User: The target is a viral glutaredoxin.

Target sequence: MKIEIYGIPEELFKCPGCIAAVDFCKSYSFDYEFIPVLIKDESPIGFRYDIERIDECKTRANKDTRPRQYPQIFVDDKWIGGYQTFKEKYEAGEL

Starting binder: DIEEVMADAEEAMKNPEEHSDLLNVLAKGLERVVKKEGHKRAKKMLKRIKKVLKALKAKKKKKNS

Co-folded model of the target and the binder:
Amino acid sequence: MKIEIYGIPEELFKCPGCIAAVDFCKSYSFDYEFIPVLIKDESPIGFRYDIERIDECKTRANKDTRPRQYPQIFVDDKWIGGYQTFKEKYEAGEL
Amino acid sequence: DIEEVMADAEEAMKNPEEHSDLLNVLAKGLERVVKKEGHKRAKKMLKRIKKVLKALKAKKKKKNS
Repeated sequence: MKIEIYGIPEELFKCPGCIAAVDFCKSYSFDYEFIPVLIKDESPIGFRYDIERIDECKTRANKDTRPRQYPQIFVDDKWIGGYQTFKEKYEAGEL
Repeated sequence: DIEEVMADAEEAMKNPEEHSDLLNVLAKGLERVVKKEGHKRAKKMLKRIKKVLKALKAKKKKKNS
């Protein structure tokens, strides 16, 4: 099972769903990849958008607009949605 | 790019409950710019974001009352 989590890195903001998804994967020893969509930098803002990762996420989820809700979770290249959906589907044996 | 951040915040505020994590991150970035450079448009946007986030917090408290 291949899990990919697009999300806001904890060093920029503690995104509860992003943290929960990672912790869920760690607790079950799943192979997962966390893919940050914002990158901390030295700019006056303090971060930049990873436009390639954001557009990749949009295309993979078959969306018309860039996602603004995180995390966005994929299991075996299939778009699942957020943490709550991911947890519910796993517990129901639907992954 | 400050203009990209302000545009993204504008869109996120259309559904603030769903986008609160992003709004918080964008607000932190705007706050840094206001502090460092005194950017007038960023200051106005930051005030709008804070108002929206405060309203969400108040809504949750009323639900729990």

Model: All structures here are computational predictions, and every outcome comes from scoring their interfaces rather than from measurement.

User: What do V5W and N24A do to the binder in the first round?

Model: The pair is far inferior by the score, so the starting design remains the running best. Binder Val5, on helix 1, originally rests against target Ile45 and Phe47, while binder Asn24, on helix 2, meets target Phe13. The variant cannot be placed reliably. Tryptophan may be too bulky for valine's niche, but either mutation could be responsible.

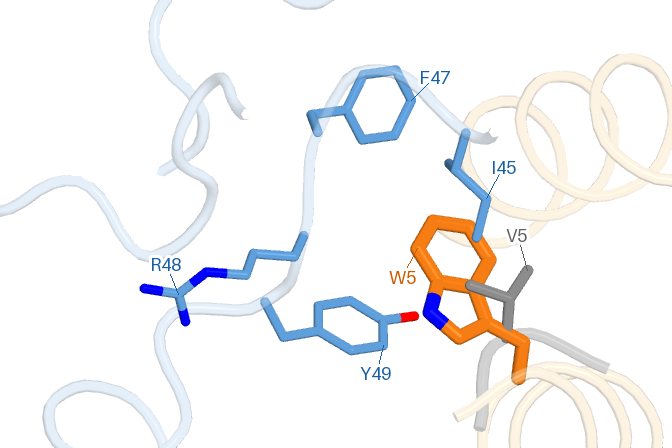
V5W near target Ile45, Phe47 and Tyr49, with the old side chain gray, the new one orange and target residues blue. Throughout, dashed lines are the polar contacts of just the one model drawn; the description keeps to bonds found in a majority of the models.

User: What about D1V, D8V and A12S?

Model: By the score, this variant is far inferior, and it is dropped. Binder Asp1 and Ala12 only graze the target, but Asp8 on helix 1 makes a hydrogen bond to target Tyr49 and a salt bridge to target Arg68. Valine can make neither, so D8V is the likeliest cause, though no dependable model of the complex emerges.

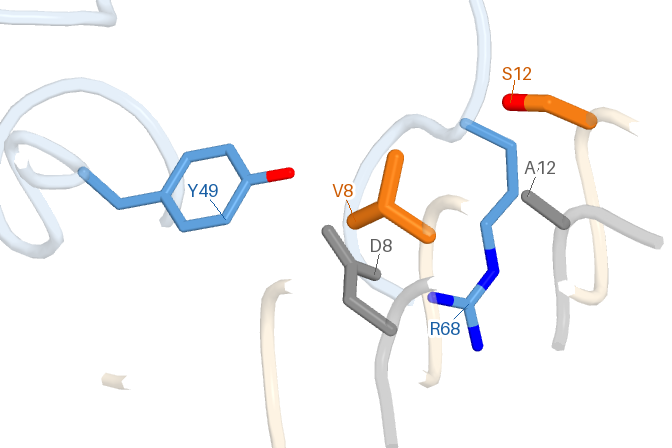
D8V and A12S beside target Tyr49 and Arg68.

User: How do D21A and L26I fare?

Model: Together they are superior by the score and become the running best. On binder helix 2, Asp21 lay against target Phe13; Ala21 keeps that contact and adds target Cys15. A small, uncharged side chain plausibly suits this nonpolar patch. Binder Leu26 pressed on target Phe47, whereas Ile26 only brushes Phe47 and Tyr49. Neither mutation can be credited separately.

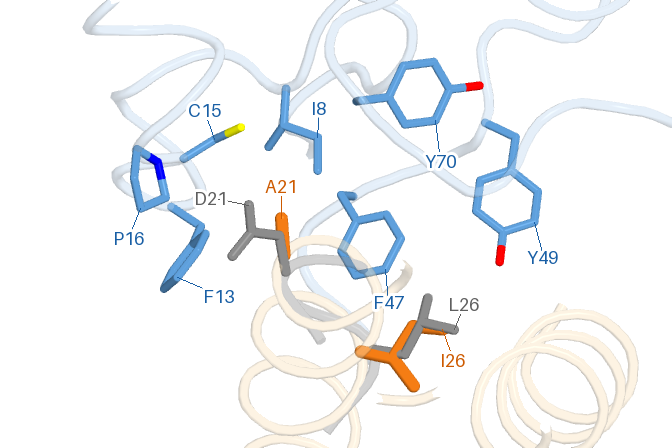
D21A and L26I with target Phe13, Cys15, Phe47 and Tyr49.

User: And K43A?

Model: The score is essentially unchanged, and the mutation is not kept. Binder position 43 lies on helix 3, where neither lysine nor alanine holds a contact with the target. Binder Val5 picks up contact with target Phe47, to no evident benefit.

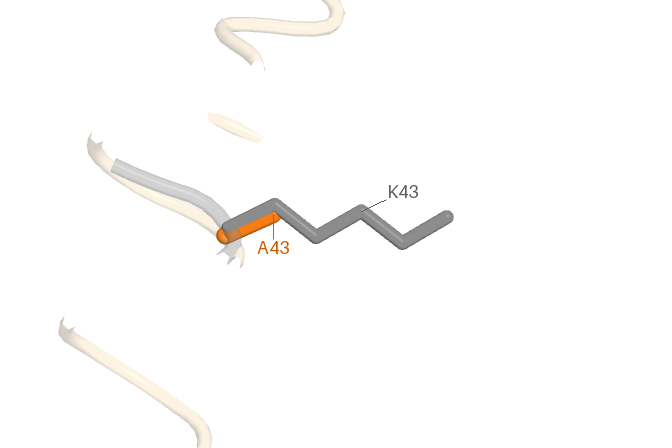
K43A, with no target residue near enough to draw.

User: What happens with K36L and E37L?

Model: This pair is superior by the score, and both are carried forward. On binder helix 2, Lys36 had no lasting contact, while Leu36 lightly touches target Pro44. Binder Leu37 sits against that proline, as Glu37 did. Leucines probably suit its nonpolar ring better than charged side chains do, although their individual shares are unknown.

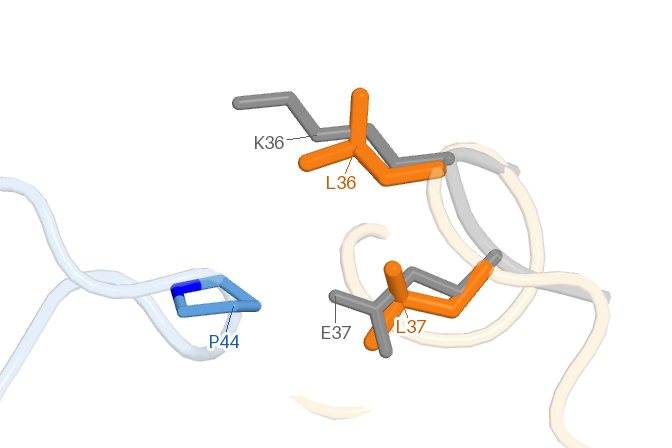
K36L and E37L next to target Pro44.

User: What does the round with L22H and R32A show?

Model: The result is far inferior by the score, leaving the running best in place. Both sites are on binder helix 2: Leu22 leans on target Arg68, and Arg32 hydrogen-bonds to the backbone of target Ile45. The variant has no trustworthy placement. Alanine cannot supply that side-chain bond, and histidine may fit poorly against the arginine, so both are suspects.

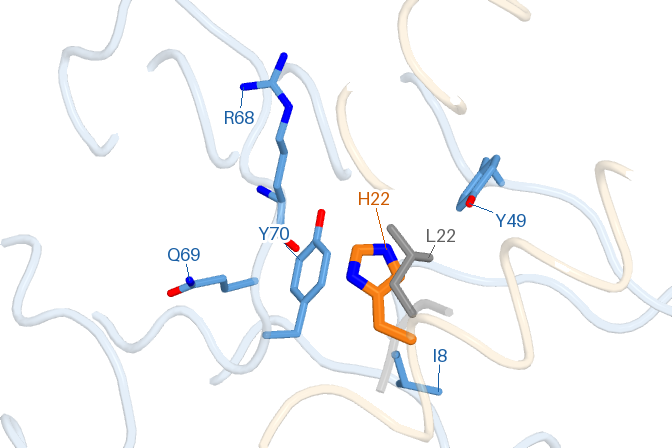
L22H among target Ile8, Tyr49, Arg68 and Gln69.

User: And R32N alone?

Model: It is inferior by the score, so binder Arg32 stays. Asparagine hydrogen-bonds to the backbone of target Pro44 instead of Ile45, and binder Ile2 gains contact with target Ile45. A bond to this loop is apparently not enough; arginine's reach or charge may also matter.

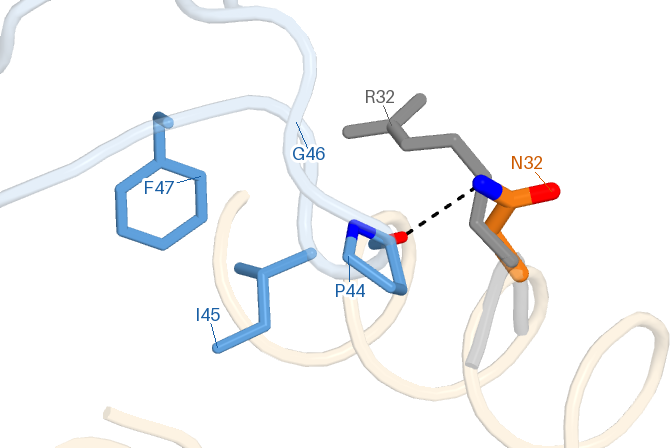
R32N beside target Pro44, Ile45, Gly46 and Phe47.

User: How does A21M compare?

Model: Methionine is far inferior by the score and is discarded. Binder Ala21 fits against target Phe13 and Cys15, but with Met21 the binder's position becomes uncertain. Both side chains are nonpolar, which suggests that size is the problem: the site accommodates alanine and the original short aspartate, but seemingly nothing as long as methionine.

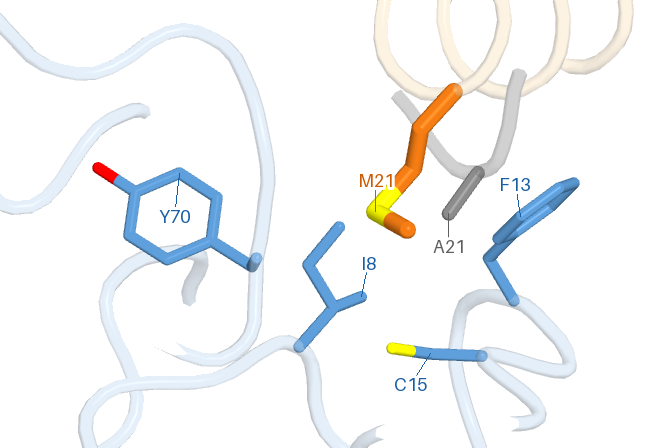
A21M with target Ile8, Phe13, Cys15 and Tyr70.

User: What about H19N, K50Q and K62A?

Model: The trio is superior by the score and joins the running best. On binder helix 2, His19 rested against target Arg68 and Gln69. Asn19 retains the Arg68 contact and hydrogen-bonds to the Gln69 backbone, while binder Glu18 also comes against Gln69. Binder positions 50 and 62, on helix 3, make no stable contact before or after. The compact amide at 19 is therefore the likeliest contributor, though it is not tested alone.

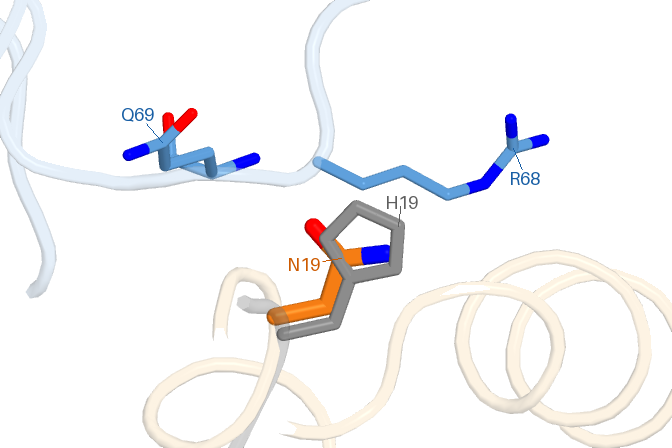
H19N alongside target Arg68 and Gln69.

User: What does L56V do?

Model: It comes out about level by the score, and binder Leu56 is retained. Neither side chain at this helix 3 position engages the target consistently, so shortening it presumably leaves the interface alone.

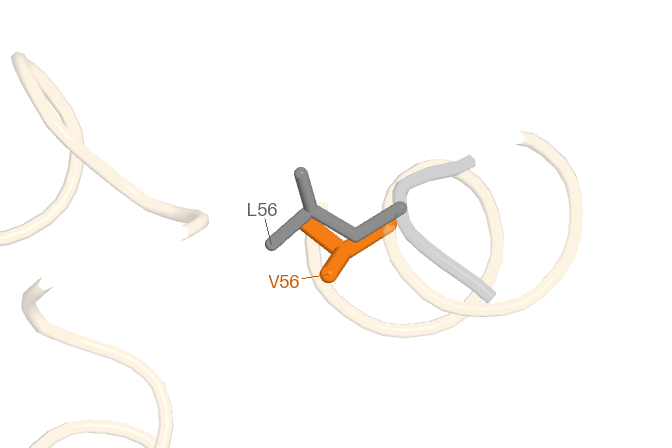
L56V, with no target residue close enough to show.

User: And E4D?

Model: The score hardly moves, so the running best stands. Binder Glu4, on helix 1, just reaches target Ile51. Aspartate keeps the charge but is shorter and loses that touch, which apparently contributes little.

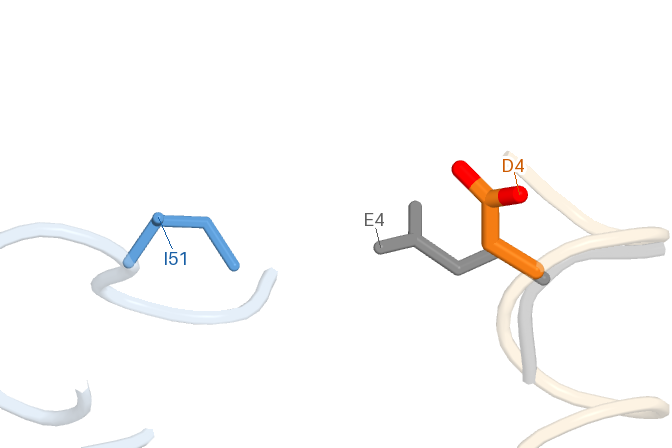
E4D near target Ile51.

User: How does the round with N24I and I26V turn out?

Model: This combination is far inferior by the score and is set aside. Binder Asn24 lies against target Phe13, and binder Ile26 skims target Phe47 and Tyr49; after the mutations, no reliable arrangement is predicted. Isoleucine and valine both branch near the backbone and might unsettle helix 2, but the contacts do not reveal the cause.

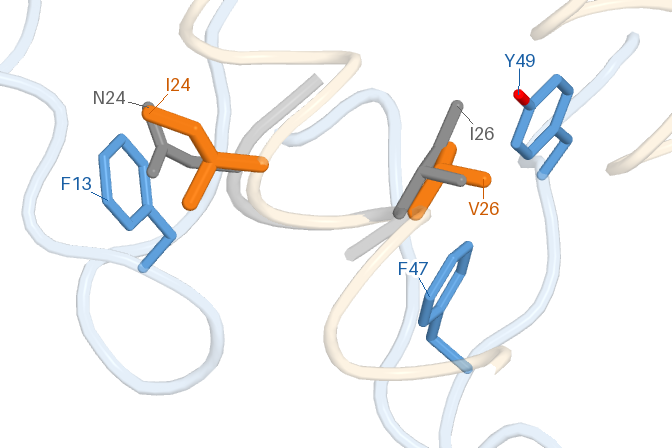
N24I and I26V with target Phe13, Phe47 and Tyr49.

User: What about D8Y with L30I?

Model: By the score they are far inferior, and neither is kept. Binder Leu30, on helix 2, only grazes target Ile45, whereas binder Asp8 bonds with target Tyr49 and Arg68. The variant's placement is unresolved. A bulky, neutral tyrosine cannot replace the salt bridge, which again points to position 8 without isolating it.

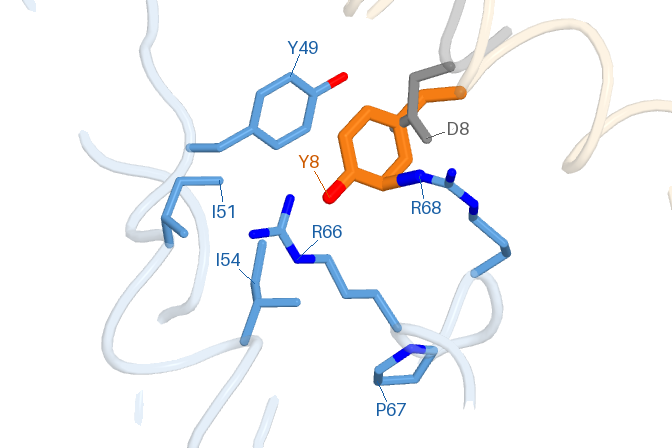
D8Y among target Tyr49, Ile51, Ile54 and Arg68.

User: And L22E, K28I and L30Q together?

Model: They are far inferior by the score, so the running best is unchanged. On binder helix 2, Leu22 meets target Arg68, Lys28 meets target Phe13, and Leu30 brushes target Ile45. No convincing complex is predicted after the swap. Glutamate could in principle pair with arginine, but making two leucines polar may cost packing at the interface or within the binder. The three effects cannot be separated.

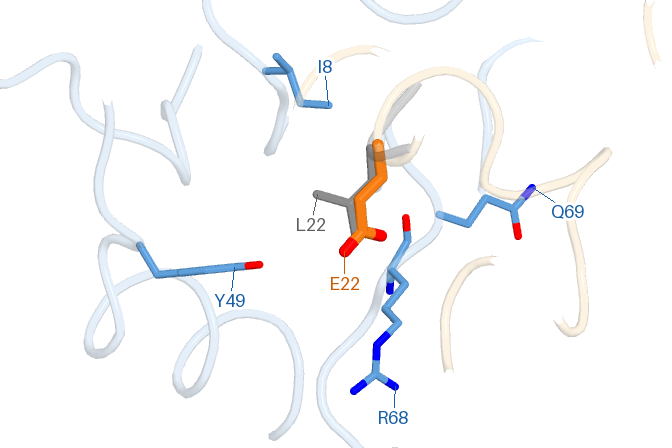
L22E, with the variant laid onto the earlier design's pose, near target Ile8, Tyr49, Arg68 and Gln69.

User: What comes of S65N?

Model: It is superior by the score and becomes the running best. This is the binder's terminal residue, in a loop, and neither serine nor asparagine has a persistent target contact. The contacts do not explain the gain.

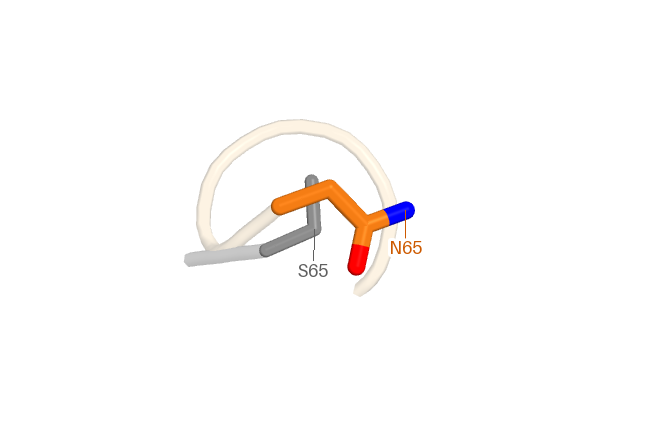
S65N, with no target residue within drawing range.

User: How does L22F fare?

Model: Phenylalanine is inferior by the score, so binder Leu22 remains. Phe22 still lies against target Arg68, and binder Val25 and Arg32 gain contacts with target Leu12 and Gly46, respectively. However, binder Asp8 loses its packing against target Arg68, and binder Asn19 loses its bond to the target Gln69 backbone. The larger ring seems to shift the interface, trading useful contacts for less valuable ones.

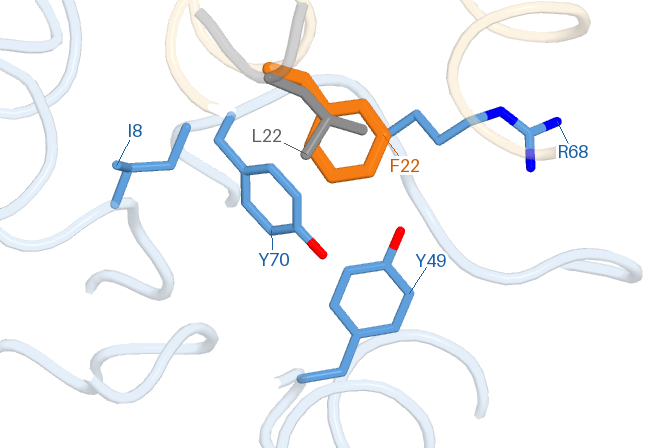
L22F among target Ile8, Tyr49, Arg68 and Tyr70.

User: What about A12E?

Model: That mutation is far inferior by the score and is dropped. On binder helix 1, Glu12 makes only glancing contact with target Arg68, as alanine did. Meanwhile, binder Asp8 and Asn19 stop packing against that arginine, and Asn19 loses its bond to target Gln69. Glutamate gains no salt bridge despite the nearby positive charge, and its extra length probably disturbs its neighbors.

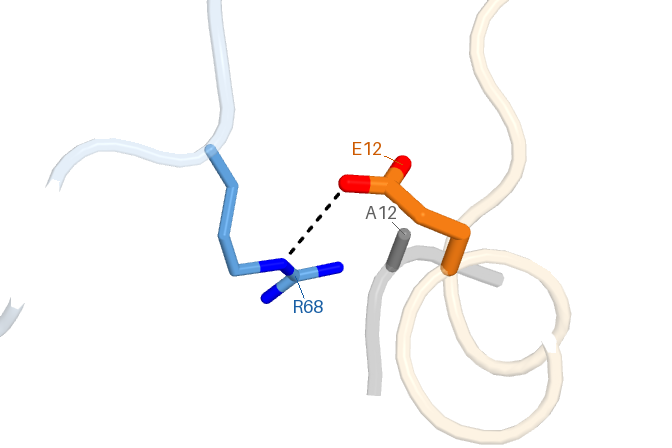
A12E beside target Arg68.

User: What do N24H and L56V do together?

Model: They roughly tie with the running best by the score and are not adopted. Binder His24 rests on target Phe13 just as Asn24 does, and binder position 56 still makes no regular contact.

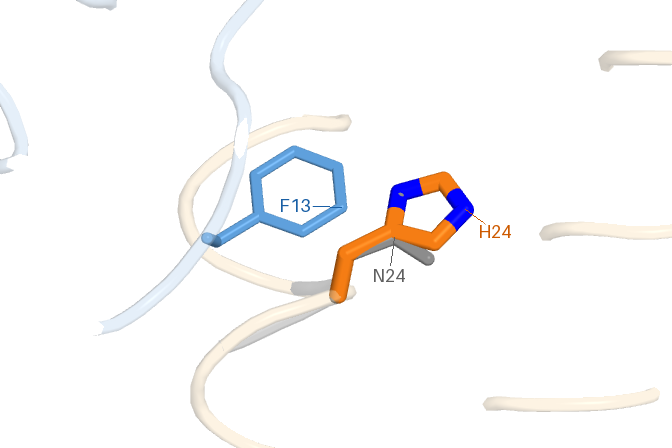
N24H next to target Phe13.

User: And N24H by itself?

Model: The score is again about the same, so binder Asn24 stays. Histidine preserves the contact with target Phe13, but its ring brings no apparent advantage. This also suggests that the previous round hid no trade-off between its two mutations.

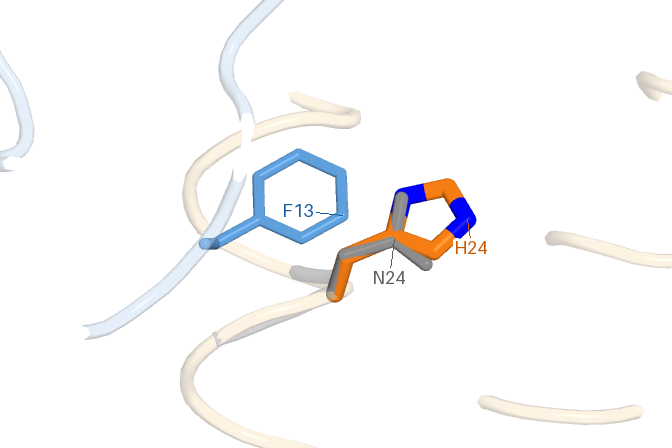
N24H alone, shown with target Phe13.

User: Which design is best overall?

Model: It carries H19N, D21A, L26I, K36L, E37L, K50Q, K62A and S65N. It is far superior to the start by the score, and its interface is predicted with confidence.

Final binder: DIEEVMADAEEAMKNPEENSALLNVIAKGLERVVKLLGHKRAKKMLKRIQKVLKALKAKKKAKNN

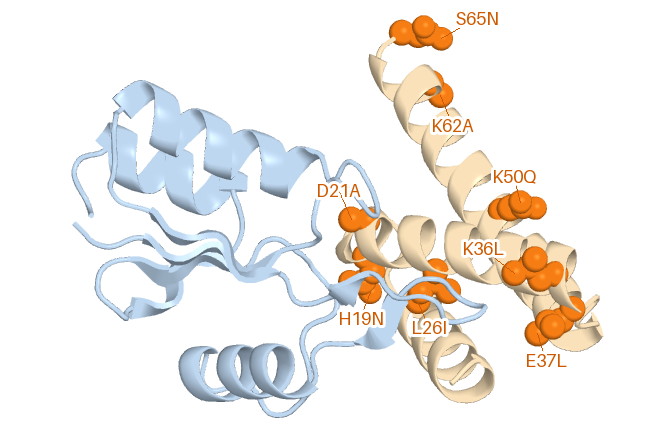
The final complex, with the target pale blue, the binder pale orange and side chains that differ from the start as orange spheres.

User: What does this target want from a binder?

Model: The predictions favor an interface carried by binder helices 1 and 2. Around target Tyr49, Arg68 and Gln69, they favor short polar side chains: binder Asp8 for a salt bridge and hydrogen bond, and Asn19 for a bond to the target backbone. Beside these, binder Leu22 supplies aliphatic packing and Ala12 stays small.

At target Phe13 and Cys15, the models favor a small Ala21 on the binder, with either asparagine or histidine at 24. Binder Val25 covers the hydrophobic patch of target Ile8, Phe13, Leu38 and Phe47. Around target Pro44 and Ile45, the best design places nonpolar binder Ile2, Val5, Val33 and Leu37, with the long Arg32 bonding to the backbone of target Ser43 and Pro44.

Single mutations argue against methionine at binder position 21, phenylalanine at 22, glutamate at 12 and asparagine at 32. Replacing binder Asp8, enlarging Val5 or making Leu22 polar also looks risky for predicted binding, though that evidence comes only from combined mutations.